The surface we are looking at is a mostly helical patch on a DUF6455 domain-containing protein from Salibaculum. It presents two tyrosines, a tryptophan and several aliphatic side chains, with charged residues among them. A 79-residue minibinder covers it with two helices. Every structure and binding outcome you will meet here is computed, and none has been measured.

Here is the target: MTKLGDTREHYWLMLGMARARGVDLGQAMKDGRLSAPDYAEMVTACRSCTQPGACRKLLDSHASLATGPGYCVNQDKLSALAE

And here is the starting binder: SPYEKIIEVVKVMKEIVKNDPEDADELLDIATNLKKNAKKEFAKNRKFMSKEEEKVFEKLIKELEELIELLKKIREELR

Predicted structure:
Amino acid sequence: MTKLGDTREHYWLMLGMARARGVDLGQAMKDGRLSAPDYAEMVTACRSCTQPGACRKLLDSHASLATGPGYCVNQDKLSALAE
Amino acid sequence: SPYEKIIEVVKVMKEIVKNDPEDADELLDIATNLKKNAKKEFAKNRKFMSKEEEKVFEKLIKELEELIELLKKIREELR
Repeated sequence: MTKLGDTREHYWLMLGMARARGVDLGQAMKDGRLSAPDYAEMVTACRSCTQPGACRKLLDSHASLATGPGYCVNQDKLSALAE
Repeated sequence: SPYEKIIEVVKVMKEIVKNDPEDADELLDIATNLKKNAKKEFAKNRKFMSKEEEKVFEKLIKELEELIELLKKIREELR
């Protein structure tokens, strides 16, 4: 695919993945652990993912994830925020 | 610019809450913290910013204030 994925779809996938990983992105920003530019960059990074269908299926079947899937472009960021 | 990326997210949040008003509480929390965080980043970087970048920041704050007002109205309507 030659274009970035849909922003609305990927935004909700990013939020769902954060919830599954136990990361509250709003609280991270409140605590100064996540900047507003970083938040917007996570949305853009998620739009570069080529696996939105796999991500949706994973989130539908799991309420929590100890680690994110290998294809998640935000995996390292979410892991850092989960600590 | 980082502020332009945040404006894009804000526009998406406006779209989402119009279609899914039950999300207003979560999005209000996010929007409030985006505004606070963006103001902190601006204060740290303002002396290094061009006038064009300052105008983009002002647009971002206006967009966030509009989103927050929309979210508050939607939340009140759901009560």

Each round mutates the working design, meaning the best binder so far.

We begin in the binder's loop. The D20R form is predicted to grip the target about as tightly as the starting binder. The aspartate makes a salt bridge with target R8, while the arginine lies against target W12 instead. One interaction may compensate for the other, and we keep D20.

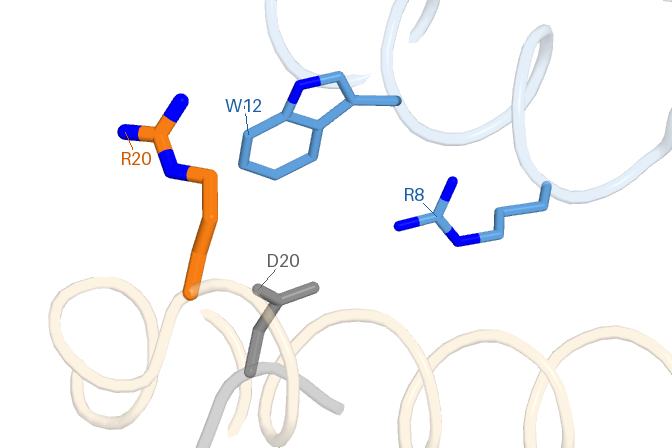
D20R, with the old side chain in gray, the new one in orange, and target R8 and W12 in blue. Here and below, any dashes link polar atoms that lie close in one sampled model; a bond that most other predictions lack is treated as absent in the text.

Now to the second helix, where predicted binding under L34F is impaired. The binder's leucine rests on target M29, A36 and Y39. Phenylalanine keeps M29 and Y39 but loses A36, and two first-helix contacts with target Y11 and W12 also go. The larger ring probably changes how the binder sits.

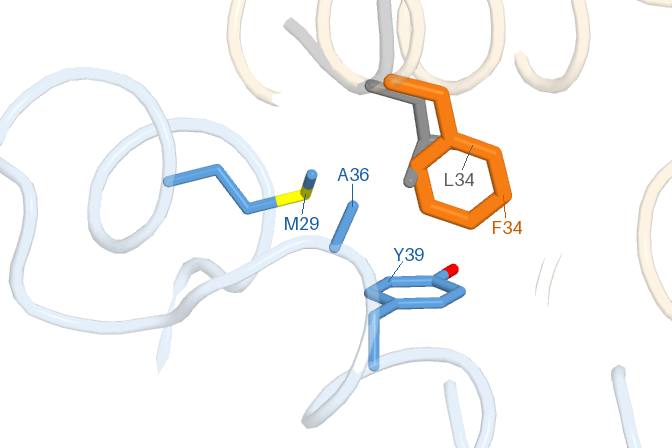
L34F beside target M29, A36 and Y39.

In comparison to the working design, the binder carrying L34Y shows a large loss of predicted affinity. It cannot be placed on the target with confidence, so we have no new contacts to read. Plausibly, a ring with a polar hydroxyl suits the leucine's hydrophobic site even less.

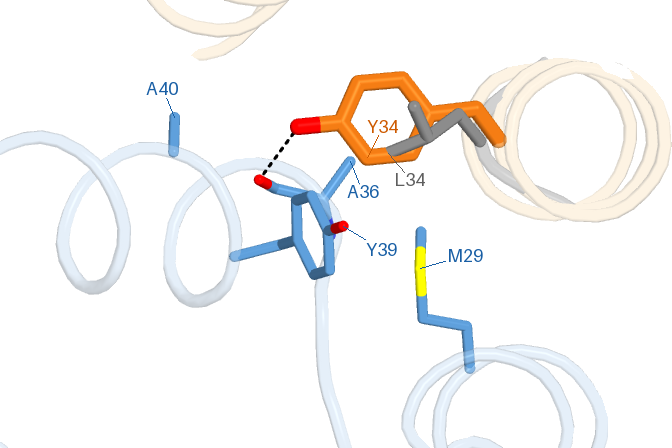
L34Y with target M29, A36, Y39 and A40.

On the first helix, the I16L form is expected to hold the target about as tightly as the working design. Both isomers touch target R8, Y11 and W12, so moving the branch point seems to matter little. Isoleucine stays.

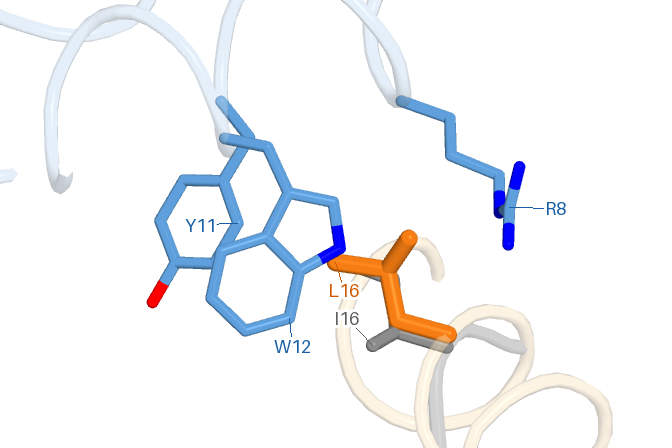
I16L beside target R8, Y11 and W12.

Modelled binding under L34P is severely impaired, and no reliable bound arrangement emerges. Proline lacks leucine's reach toward target M29, A36 and Y39, and it cannot donate a helical backbone hydrogen bond. Either could be responsible.

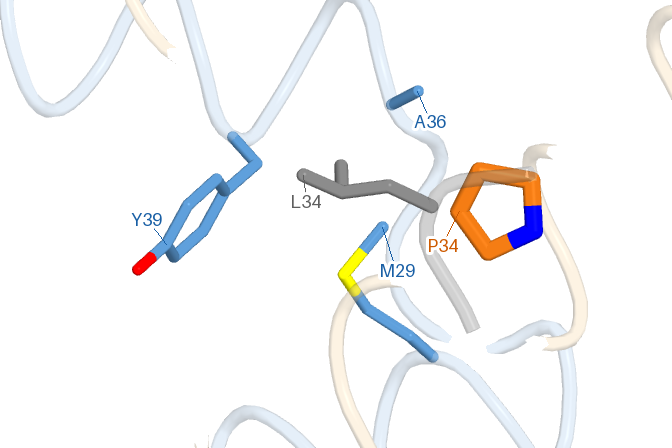
L34P with target M29, A36 and Y39.

Compared with the working design, the binder carrying N37A shows a gain in predicted affinity. This second-helix asparagine hydrogen-bonds to the backbone of target L34 and A36, and touches S35 and A36. Alanine gives up those bonds and sits against target M29 and A36. Nearby, binder N33 shifts from target M29 to G26, and binder E41 meets target P37. A methyl group may let the helix settle more comfortably, with no amide to strip of water. We carry N37A forward.

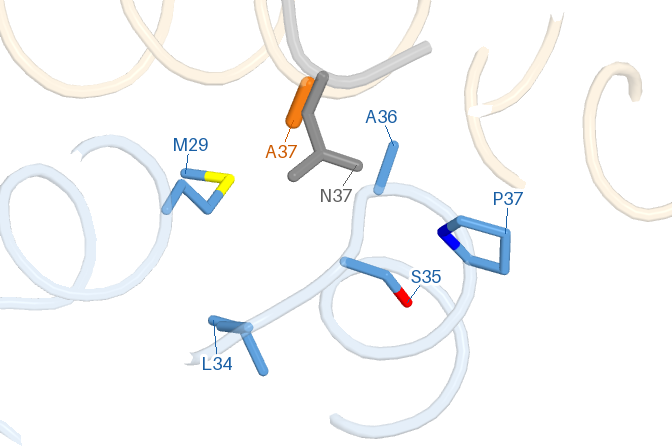
N37A among target M29, L34, S35, A36 and P37.

Further along that helix, the K40R/E41Y form is predicted to grip the target more tightly. The lysine has no lasting partner, whereas arginine hydrogen-bonds to the backbone of target M29 and K30. Tyrosine, like the glutamate before it, leans on target P37. Guanidinium groups suit backbone carbonyls and aromatic rings suit proline, but we cannot divide the credit. Both join the working design.

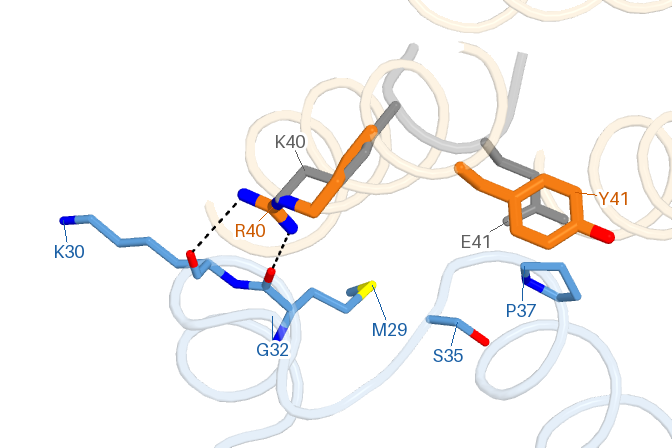
K40R/E41Y with target M29, K30, G32, S35 and P37.

Computed binding under A37T/Y41E is severely impaired. Threonine keeps target A36 but trades M29 for S35, and glutamate only grazes the target P37 on which tyrosine rested. Binder M13 also leaves target Y11. Crowding at binder position 37, loss of the ring, or both could explain it.

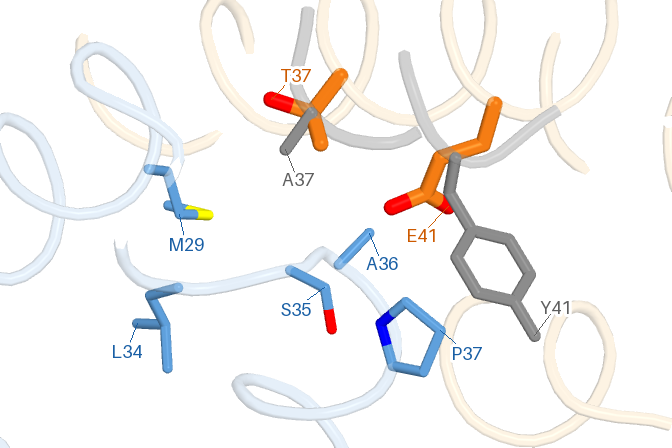
A37T/Y41E with target M29, L34, S35, A36 and P37.

Back on the first helix, the binder carrying V9A shows essentially no change in predicted affinity from the working design. Valine touches target Y39, A40 and V43, and alanine keeps the latter two. Binder V12 picks up target Y11, which may offset the loss. We stay with V9.

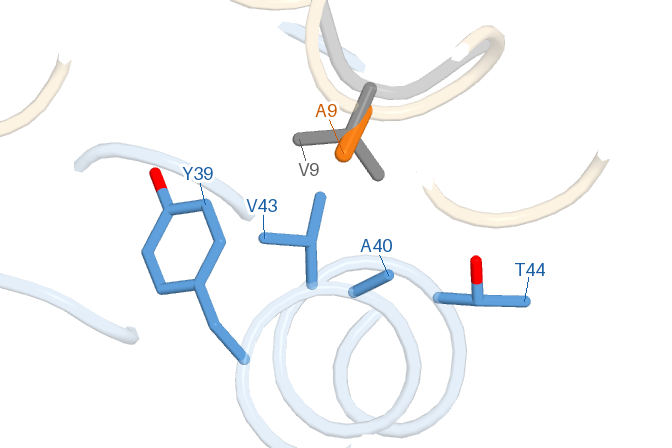
V9A facing target Y39, A40, V43 and T44.

The V9I form is modelled to grip less tightly. Isoleucine keeps target A40 and V43 but exchanges Y39 for Y11, while binder I6 comes off target P37 and binder L27 off target W12. Even one extra carbon seems to nudge the helices out of place.

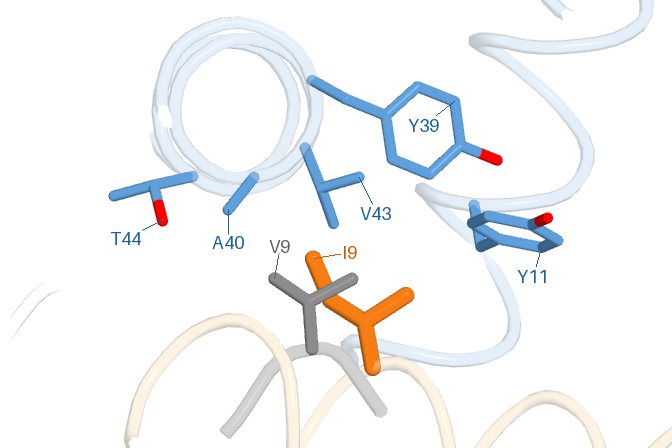
V9I with target Y11, Y39, A40, V43 and T44.

One helical turn earlier, predicted binding under I6T is impaired. Isoleucine covers target A36 and P37, which threonine scarcely reaches. A shorter, more polar side chain is probably a poor match for that nonpolar spot.

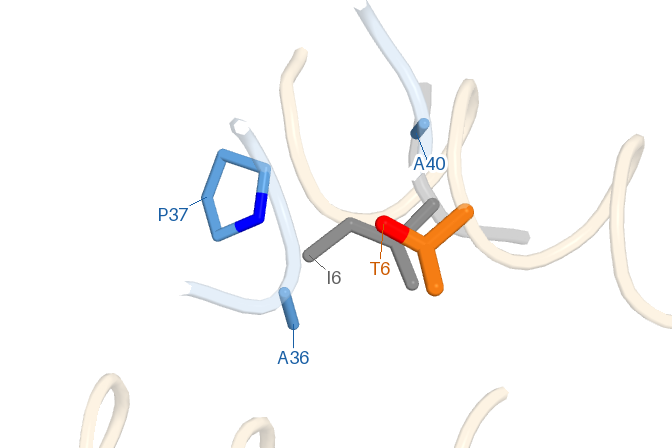
I6T beside target A36, P37 and A40.

Against the working design, the binder carrying A37L shows a large loss of computed affinity. Leucine keeps alanine's partners, target M29 and A36, and adds S35. But along the same helix, binder L27, I30 and N33 lose target W12, L15 and G26, respectively. The bulk appears to prop the helix away, so a local contact comes at a wider cost.

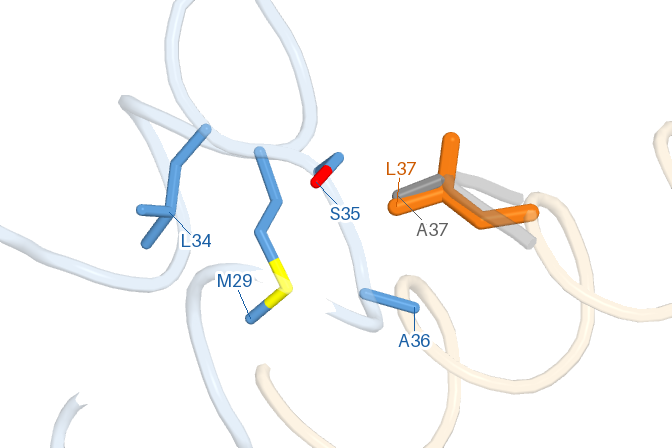
A37L among target M29, L34, S35 and A36.

The V9M form is predicted to hold the target far less tightly. Methionine retains valine's contacts with target Y39, A40 and V43 and adds Y11, yet binder I6 loses target P37. The likely reading is that the long side chain overfills this space.

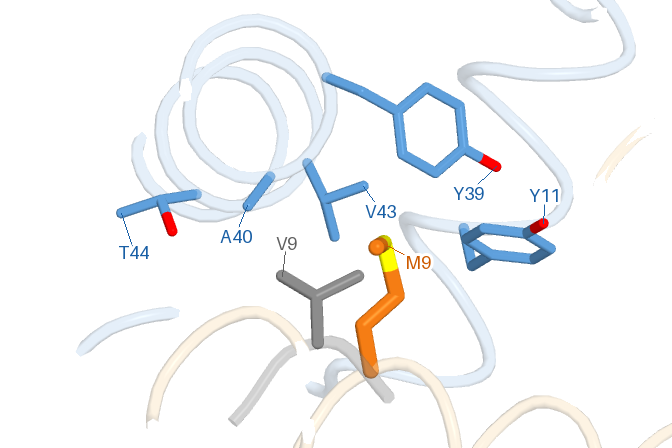
V9M with target Y11, Y39, A40, V43 and T44.

Expected binding under V9F is severely impaired. The ring abandons all of valine's partners for target T7 and Y11, and contacts rearrange along the first helix, with binder I16 losing target Y11. Apparently phenylalanine cannot fit where valine sits.

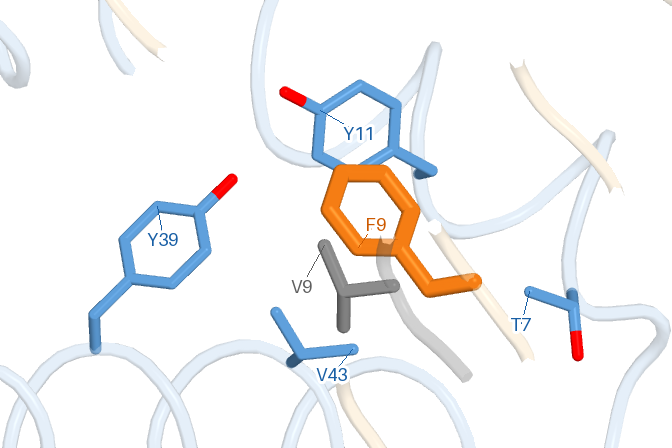
V9F, with the old binder laid onto the new pose, beside target T7, Y11, Y39 and V43.

Relative to the working design, the binder carrying L27M shows about the same predicted affinity. Both side chains reach from the second helix to target Y11 and W12, so flexible methionine seems able to do leucine's job on these aromatics. We keep leucine.

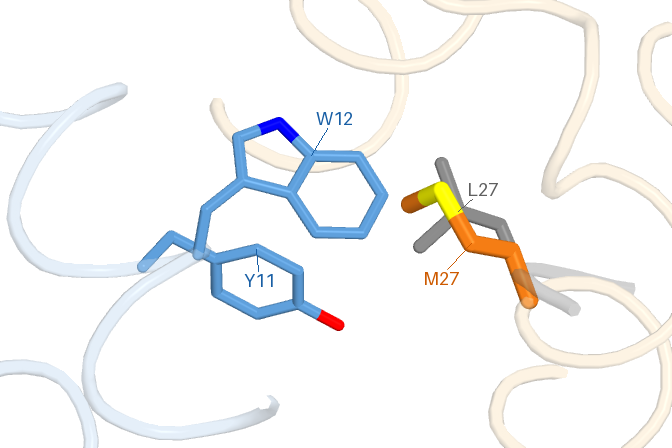
L27M beside target Y11 and W12.

The I16T form is computed to grip about as tightly as the working design. Threonine retains target Y11 but lets go of R8 and W12, while binder V12 gains target Y11. The contacts do not really explain why this costs so little. The working design is unchanged.

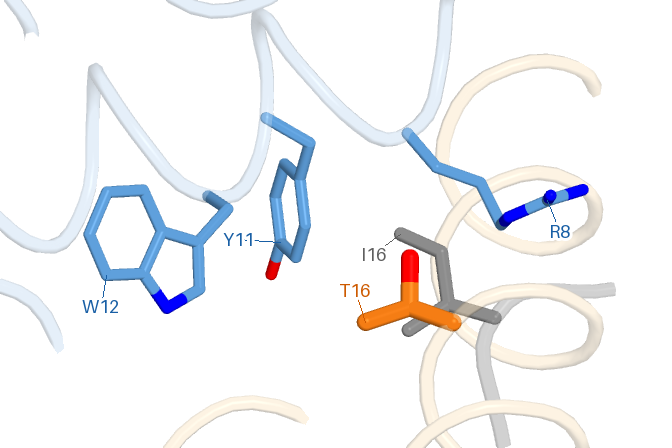
I16T with target R8, Y11 and W12.

Predicted binding under I16V is improved. Valine touches target R8, Y11 and W12 just as isoleucine does, so the contacts offer no explanation. Perhaps being smaller while staying hydrophobic gives an easier fit, a combination that neither leucine nor threonine offers. We adopt I16V.

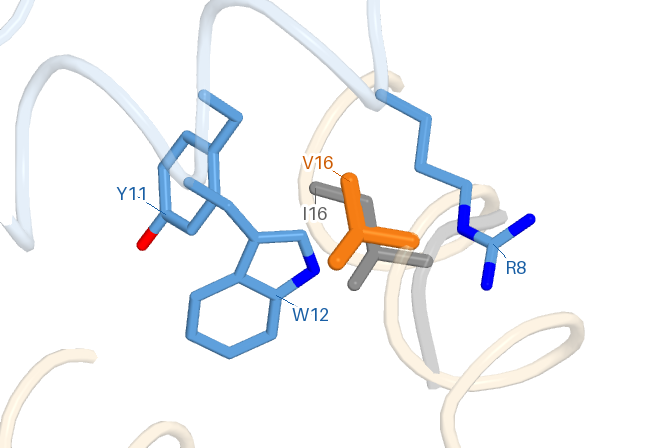
I16V beside target R8, Y11 and W12.

That makes I16V/N37A/K40R/E41Y the best design overall. It is predicted to bind far better than the starting binder, and its interface is modelled with confidence.

Here is its sequence: SPYEKIIEVVKVMKEVVKNDPEDADELLDIATNLKKAAKRYFAKNRKFMSKEEEKVFEKLIKELEELIELLKKIREELR

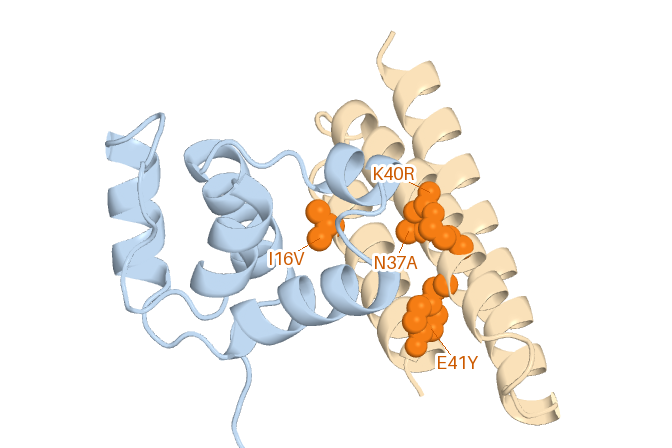
The whole final complex, with the target in pale blue, the binder in pale orange, and the I16V/N37A/K40R/E41Y side chains as orange spheres.

So what does this target want? The predictions favor hydrophobic side chains of carefully limited size. On the binder's first helix, that means isoleucine at 6 over target A36 and P37, valine or alanine at 9 against target A40 and V43, and valine at 16 beside target R8, Y11 and W12. In the binder's loop, position 20 accepts either aspartate or arginine.

On the second helix, they favor leucine or methionine at 27 against target Y11 and W12, leucine at 34 on target M29, A36 and Y39, and alanine at 37 next to target M29 and A36. Arginine at 40, reaching the target backbone, and tyrosine at 41, on target P37, are supported as a pair.

In the binder, the predictions argue against threonine at 6, anything larger than valine at 9, aromatics or proline at 34, leucine at 37, and the A37T/Y41E combination. Above all, they favor restraint at 9, 34 and 37, where added bulk tends to cost contacts elsewhere along the interface.